# Fitting a minibinder to a DUF4325 domain-containing protein

How can a small helical protein grip a surface that is partly oily and partly polar? This site on the target, a DUF4325 domain-containing protein, mixes aromatic rings and aliphatic carbon with charged side chains and exposed loop backbone. Covering nonpolar groups is generally favorable, but any polar group stripped of its water needs a new partner.

Target sequence: MEEFKITIAEDFSSTPGGRWKQLGPNSGEEFYETLLLTKYEDAVKAGEKLHIYLDGAKSYPSSFLDQSFGELGRAKGEKNVDAVICFHTTIFDWVIDYVKNQIWFKK

Starting binder, 73 residues: SEELRRIENRTAAKLIRRIRRRHETGLTDEKVISLVQKLIYKLTGDPNGGLDEAALARIAQRVREAIAELRAA

In silico complex, binder last:
Amino acid sequence: MEEFKITIAEDFSSTPGGRWKQLGPNSGEEFYETLLLTKYEDAVKAGEKLHIYLDGAKSYPSSFLDQSFGELGRAKGEKNVDAVICFHTTIFDWVIDYVKNQIWFKK
Amino acid sequence: SEELRRIENRTAAKLIRRIRRRHETGLTDEKVISLVQKLIYKLTGDPNGGLDEAALARIAQRVREAIAELRAA
Repeated sequence: MEEFKITIAEDFSSTPGGRWKQLGPNSGEEFYETLLLTKYEDAVKAGEKLHIYLDGAKSYPSSFLDQSFGELGRAKGEKNVDAVICFHTTIFDWVIDYVKNQIWFKK
Repeated sequence: SEELRRIENRTAAKLIRRIRRRHETGLTDEKVISLVQKLIYKLTGDPNGGLDEAALARIAQRVREAIAELRAA
């Protein structure tokens, strides 16, 4: 249960950055490659949900979200990742809406 | 550009109106920034709306100043 979770602020960074590693630290590319992809694959292999906790971070740039959760959706299938990922937050409900409705399932 | 300046000013004005109406003097810096991005997302479909970090910081600072004014009143 606990091994299938990511608290972004603690496990990666409290200051998510931009899209690409070469543009600066804590990028969406870096988060995807070093943590999100492996955790997602482990959860799928175990038949479990991956729990993502958003609180504790300063902000979430749209380019960070696109190059992390968006890249995962593109690589593994948006419907598949939506079925596995459970988001948790008290102050970032808009992040969940943006990821699901503007990145994964944009009309 | 003029459109970006409009987004910046409208976002600040809407959030300040909300804070005054609801007397939200206890908002953390993180919540202020989150509310700024939420409003920009609602206005433009993108939580940054084409604004750079300096513009987002200016909005957040105006909001924090309004909160400080409410606390002092």

The target's helices supply Ser62, Trp94, Asp97, Tyr98 and Gln102 to the site, while its loops supply Ala57 through Pro61, Ile91 and Phe92. All structures and binding outcomes here are computed rather than measured. Each mutant carries one edit to the binder and is compared with the template, meaning the best design so far.

## 1. Position 33

What does proline in place of Ile33, in the binder's second helix, do?

Predicted affinity decreases. Isoleucine rests against the target's Lys58, whereas the mutant cannot be placed reliably on the target. Proline lacks an amide hydrogen and restricts the backbone, so it may distort this part of the helix.

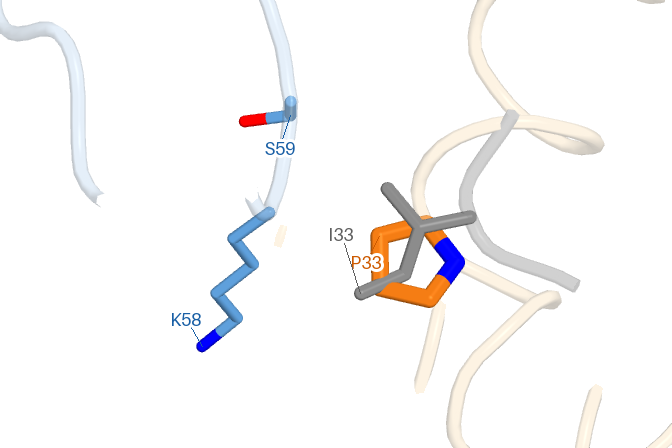
Proline in place of Ile33 near target Lys58 and Ser59, with the old side chain gray, the new one orange and target residues blue. In every panel, a dashed line is a polar contact in that particular model; only those that persist from model to model count as bonds in the text.

## 2. Position 41

How does alanine in place of Tyr41, farther along that helix, fare?

The modelled interaction gets much weaker. Tyrosine hydrogen-bonds to the target's Asp97 and lies against Asp97, Tyr98 and Gln102. With alanine, no dependable binding arrangement emerges. A methyl group presumably cannot span that surface, and it offers no hydrogen bond.

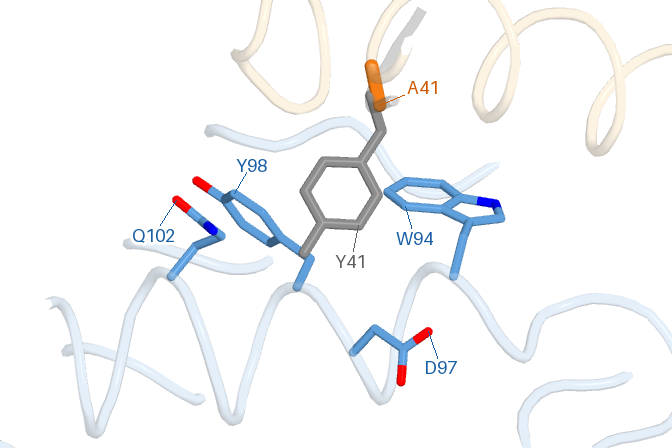
Alanine in place of Tyr41, with target Trp94, Asp97, Tyr98 and Gln102.

## 3. Position 38

What follows from phenylalanine in place of Lys38, also in the second helix?

Computed binding goes down. Lysine leans on the target's Trp94, and the mutant's position on the target is uncertain. Pairing two aromatic rings can be favorable, but a flexible chain with a positive tip may suit this side of the indole better than a rigid ring.

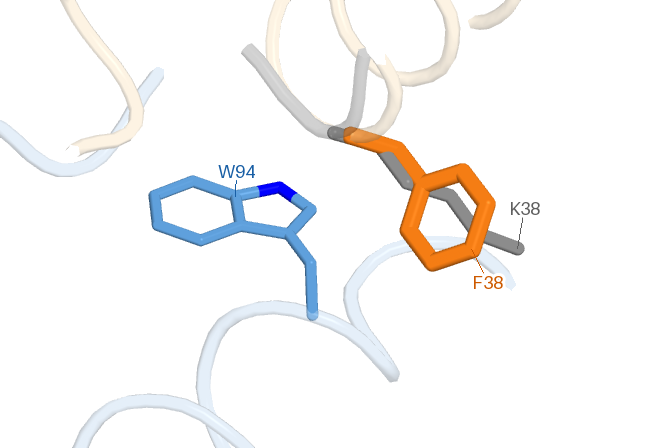
Phenylalanine in place of Lys38, beside target Trp94.

## 4. Position 47

What happens with arginine in place of Pro47, in the loop after the second helix?

This mutant underperforms badly in silico. Proline nestles against the target's Ser62, Trp94 and Tyr98, while arginine yields no convincing complex. A compact nonpolar ring probably suits those aromatic neighbors better than a long charged chain, and may also hold the loop in shape.

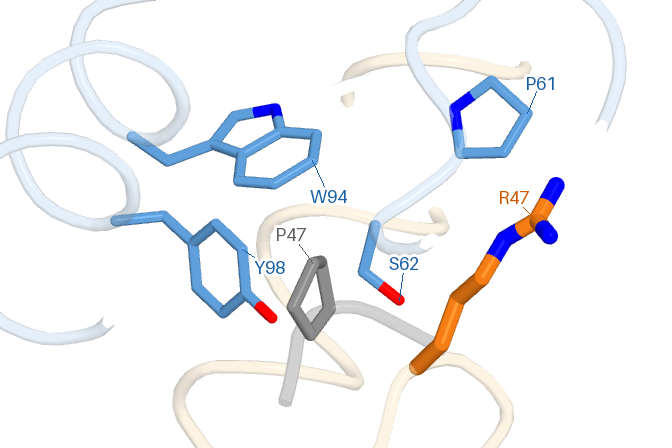
Arginine in place of Pro47, with target Pro61, Ser62, Trp94 and Tyr98.

## 5. Position 47

And what of the opposite charge, glutamate in place of Pro47?

Predicted affinity decreases sharply. No trustworthy arrangement replaces proline's fit against target Ser62, Trp94 and Tyr98. Since both charges fare poorly, the likely trouble is the lost ring or the burial of a charge of either sign.

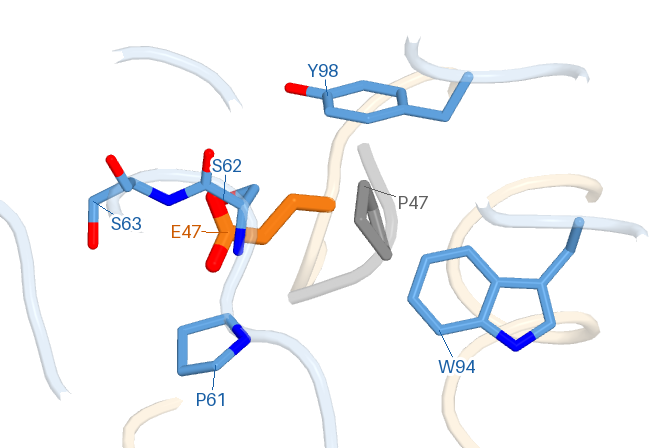
Glutamate in place of Pro47, overlaid on the template's pose, with target Pro61, Ser62, Ser63, Trp94 and Tyr98.

## 6. Position 31

How does glutamate in place of Lys31, early in the second helix, compare?

Computed binding goes up greatly, and this mutant becomes the template. Both side chains touch the target's Ile91, and elsewhere the binder's Asn48 adds a hydrogen bond to target Ser62 alongside its bond to that residue's backbone. The local contact does not explain the gain, though shedding lysine's positive charge may help.

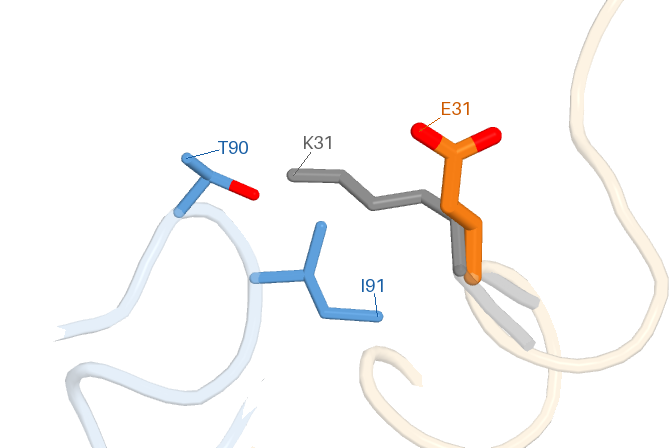
Glutamate in place of Lys31, near target Thr90 and Ile91.

## 7. Position 37

What is the effect of tyrosine in place of Gln37, midway along the second helix?

The modelled interaction becomes far weaker. Glutamine hydrogen-bonds to the backbone of target Tyr60 while lying against Trp94. The mutant has no well-defined placement, which suggests that a bulky ring cannot reproduce the reach and angle of the slender amide.

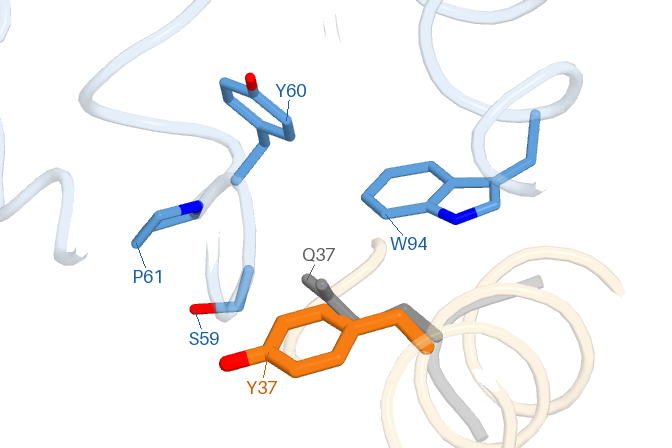
Tyrosine in place of Gln37, with target Ser59, Tyr60, Pro61 and Trp94.

## 8. Position 34

What comes of tyrosine in place of Ser34, one helical turn earlier?

Predicted affinity decreases steeply. Serine hydrogen-bonds to the backbone of target Ile91, touches Phe92, and bonds to Trp94 through both its side chain and its own backbone. Tyrosine leaves the complex unresolved, probably because so close an approach has no room for a ring.

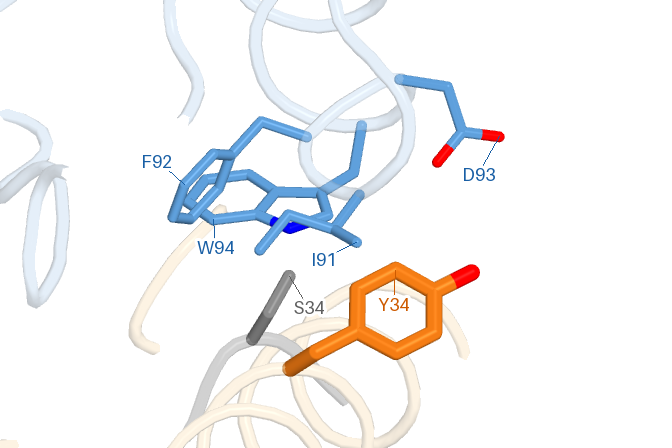
Tyrosine in place of Ser34, with target Ile91, Phe92, Asp93 and Trp94.

## 9. Position 47

Does isoleucine in place of Pro47, a nonpolar choice for the loop, change the prediction?

Yes, computed binding goes down a long way. Proline's contacts with target Ser62, Trp94 and Tyr98 give way to an uncertain fit. Nonpolar character alone seems insufficient, so proline's ring shape or backbone constraint best explains all three replacements.

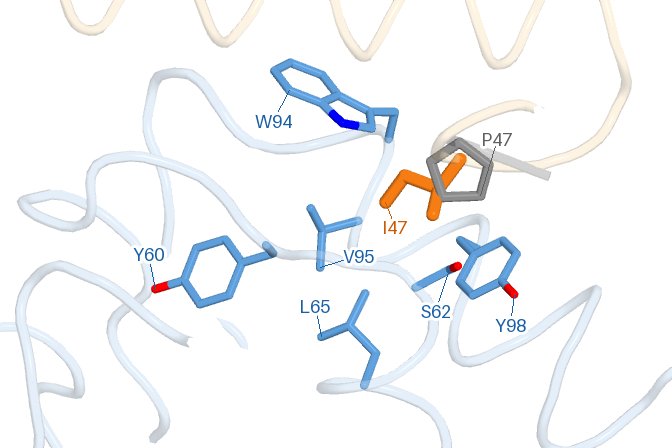
Isoleucine in place of Pro47, with target residues including Ser62, Trp94 and Tyr98.

## 10. Position 34

How does the second helix respond to arginine in place of Ser34?

The mutant underperforms by a wide margin in silico. Arginine is rich in hydrogen-bond donors, yet no credible arrangement succeeds serine's close fit with target Ile91, Phe92 and Trp94. As with tyrosine, size is the likely obstacle.

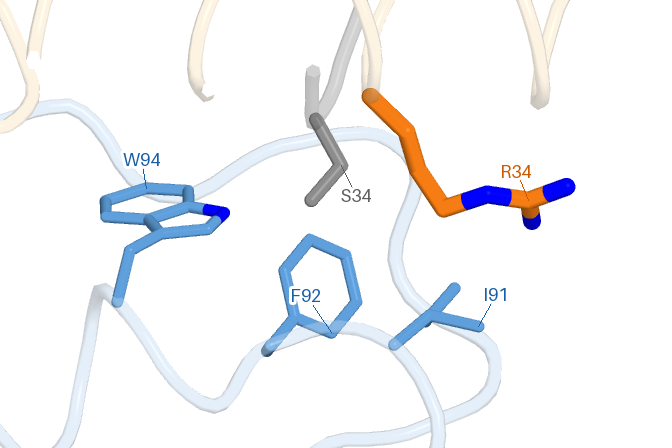
Arginine in place of Ser34, with target Ile91, Phe92 and Trp94.

## 11. Position 41

What does methionine in place of Tyr41 do near the end of that helix?

It makes the modelled interaction much weaker, with no settled binding geometry. Methionine is larger than alanine, but still lacks the hydroxyl for target Asp97 and a flat ring to lay against Tyr98 and Gln102. Either feature, or both, may be needed.

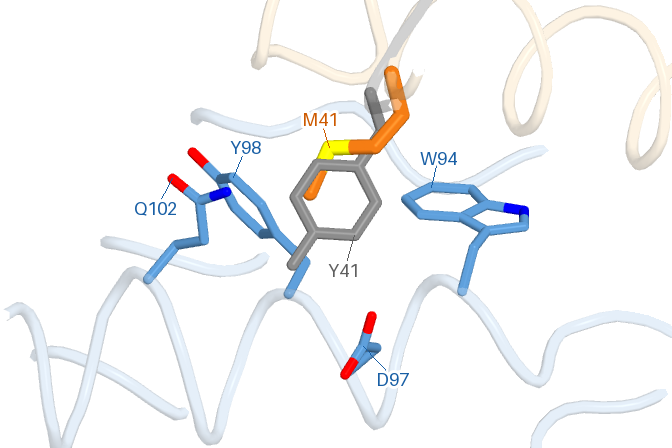
Methionine in place of Tyr41, with target Trp94, Asp97, Tyr98 and Gln102.

## 12. Position 46

How does glutamine in place of Asp46, in the binder's loop, turn out?

There is a large decrease in predicted affinity. Aspartate accepts a hydrogen bond from the target's Ser62, while the mutant's contacts cannot be assigned reliably. Glutamine can also form hydrogen bonds, so aspartate's shorter reach or negative charge probably matters.

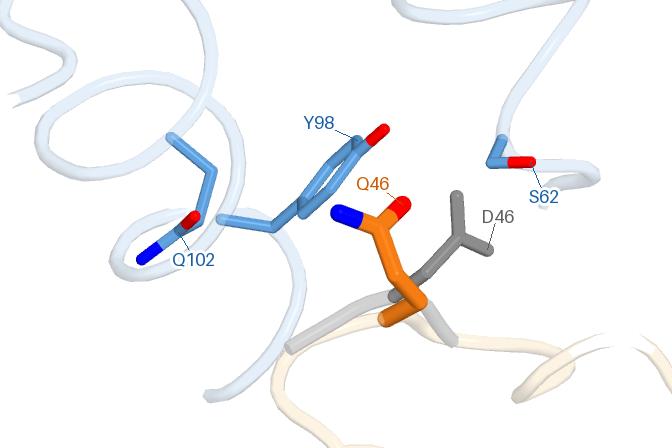
Glutamine in place of Asp46, with target Ser62, Tyr98 and Gln102.

## 13. Position 3

What results from arginine in place of Glu3, in the binder's first helix?

The mutant outperforms the template in silico, and the edit is carried forward with Glu31. Neither side chain keeps a consistent contact with the target, so contacts do not explain the result. An effect on overall charge or on the binder's own fold is possible.

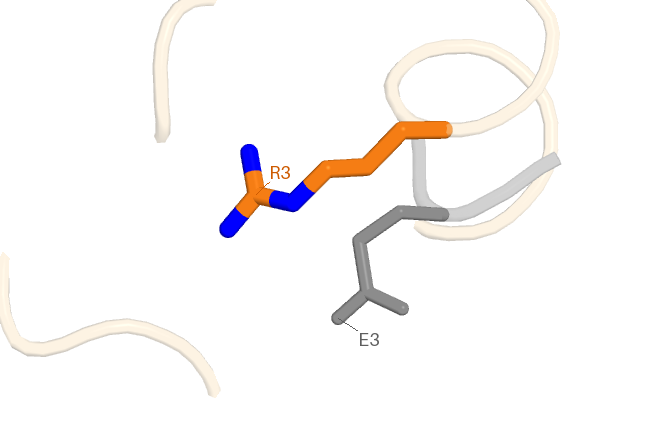
Arginine in place of Glu3, with no target residue close enough to draw.

## 14. Position 33

What happens with asparagine in place of Ile33, back in the second helix?

The modelled interaction gets much stronger, making this the new template. Isoleucine, which by this stage rests against target Ser59, gives way to an amide that hydrogen-bonds to the backbone of target Lys58. Partnering that loop backbone plausibly accounts for the gain. Meanwhile, binder Asn48 loses its added bond to target Ser62, suggesting that this bond is dispensable.

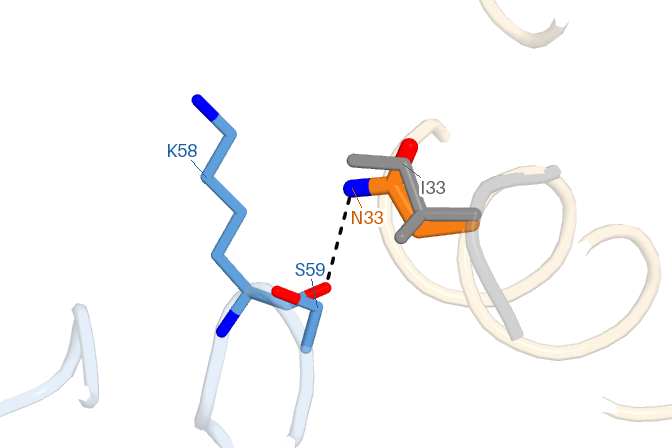
Asparagine in place of Ile33, beside target Lys58 and Ser59.

## 15. Position 46

How does tyrosine in place of Asp46 fare in the loop?

Computed binding goes down sharply. The hydrogen bond to target Ser62 disappears, and the new ring only grazes target Tyr98, apparently a poor exchange. Together with the glutamine result, this points to a need for a short, negatively charged acceptor.

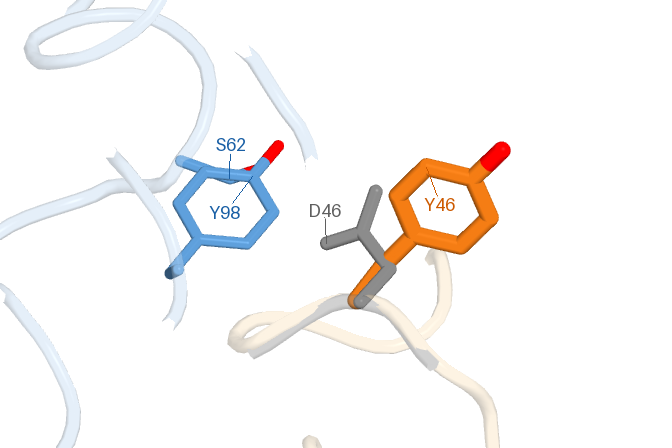
Tyrosine in place of Asp46, with target Ser62 and Tyr98.

## 16. Position 37

What follows from glycine in place of Gln37, in the middle of the second helix?

Predicted affinity decreases greatly, and the binder's placement becomes unclear. Glycine has no side chain to reach the backbone of target Tyr60 or to cover Trp94, and it may loosen the helix. With tyrosine also disfavored, glutamine's particular length and polar tip appear important.

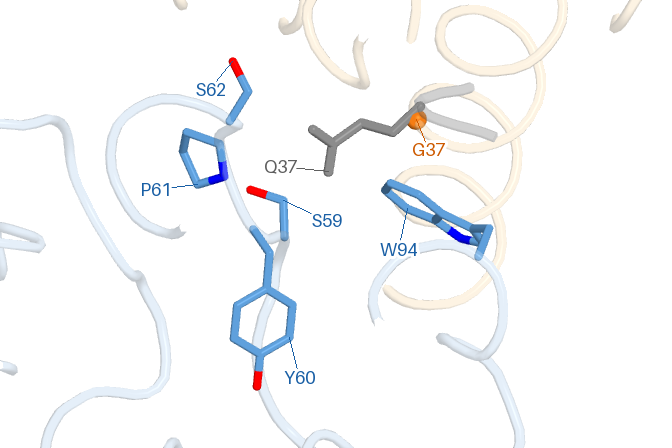
Glycine in place of Gln37, with target Ser59, Tyr60, Pro61, Ser62 and Trp94.

## 17. Position 28

What is the effect of serine in place of Thr28, in the loop before the second helix?

Computed binding stays about the same, so the template keeps threonine. Neither residue engages the target persistently. Both carry a hydroxyl, and threonine's extra methyl group seems to matter little here.

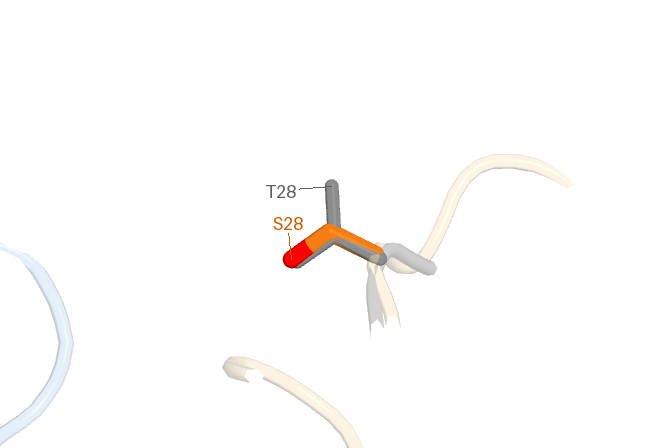
Serine in place of Thr28, with no target residue near enough to show.

## 18. Position 31

How does methionine in place of Glu31, early in the second helix, compare?

Predicted affinity is essentially unchanged, and glutamate stays. Methionine touches the target's Ile91, just as glutamate and lysine do. Because a neutral chain serves about as well as an acidic one, the earlier gain probably reflects removing lysine more than adding a negative charge.

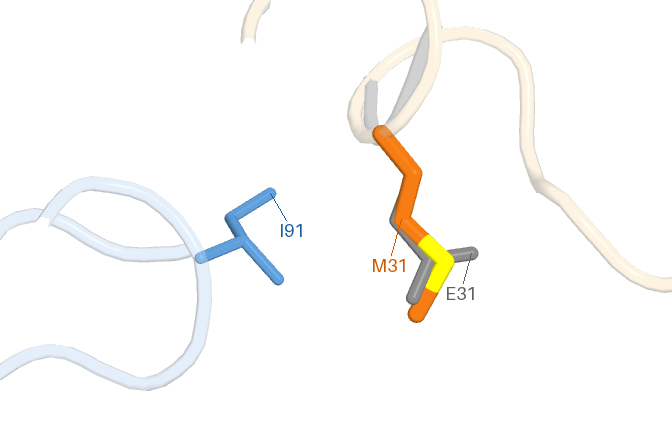
Methionine in place of Glu31, beside target Ile91.

## The overall best design

The best design of the series has arginine in place of Glu3, glutamate in place of Lys31 and asparagine in place of Ile33. It far outperforms the starting binder in silico, and its interface is predicted with confidence.

Its sequence: SERLRRIENRTAAKLIRRIRRRHETGLTDEEVNSLVQKLIYKLTGDPNGGLDEAALARIAQRVREAIAELRAA

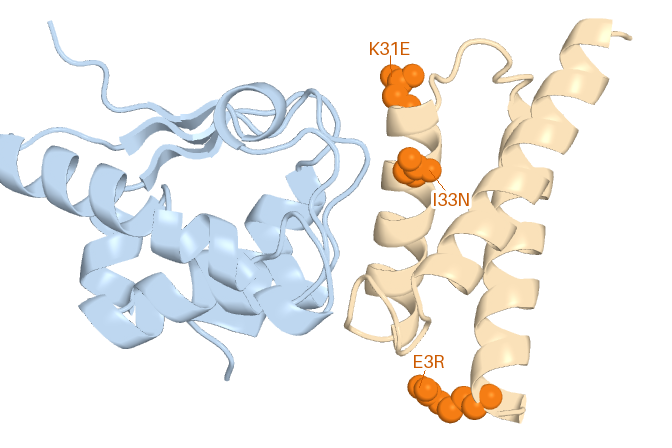
The whole final complex, with the target pale blue, the binder pale orange and the side chains that differ from the start as orange spheres.

## What this target wants from a binder

The predictions favor an interface carried by the binder's second helix and the following loop, gathered around the target's Trp94. Along the helix, they favor modestly sized polar side chains that reach target backbone: Asn33 to Lys58, Ser34 to Ile91 and Gln37 to Tyr60. Binder Lys38 is preferred to phenylalanine against target Trp94, and binder Tyr41 supplies a hydroxyl for target Asp97 and a ring for the surface around Tyr98 and Gln102.

In the loop, the models favor short, acidic Asp46 and compact, rigid Pro47. Both meet the target's Ser62, and the proline also fits against its Trp94 and Tyr98. Binder Asn48 bonds to the backbone of that serine, although no edit tests it. At binder position 31, glutamate or methionine suits the contact with target Ile91, and away from the interface arginine is favored over glutamate at position 3.

The predictions argue against lysine at binder position 31, proline at 33 and bulky side chains at 34. They also argue for keeping Gln37, Tyr41, Asp46 and Pro47, where every replacement tried greatly weakens the modelled interaction.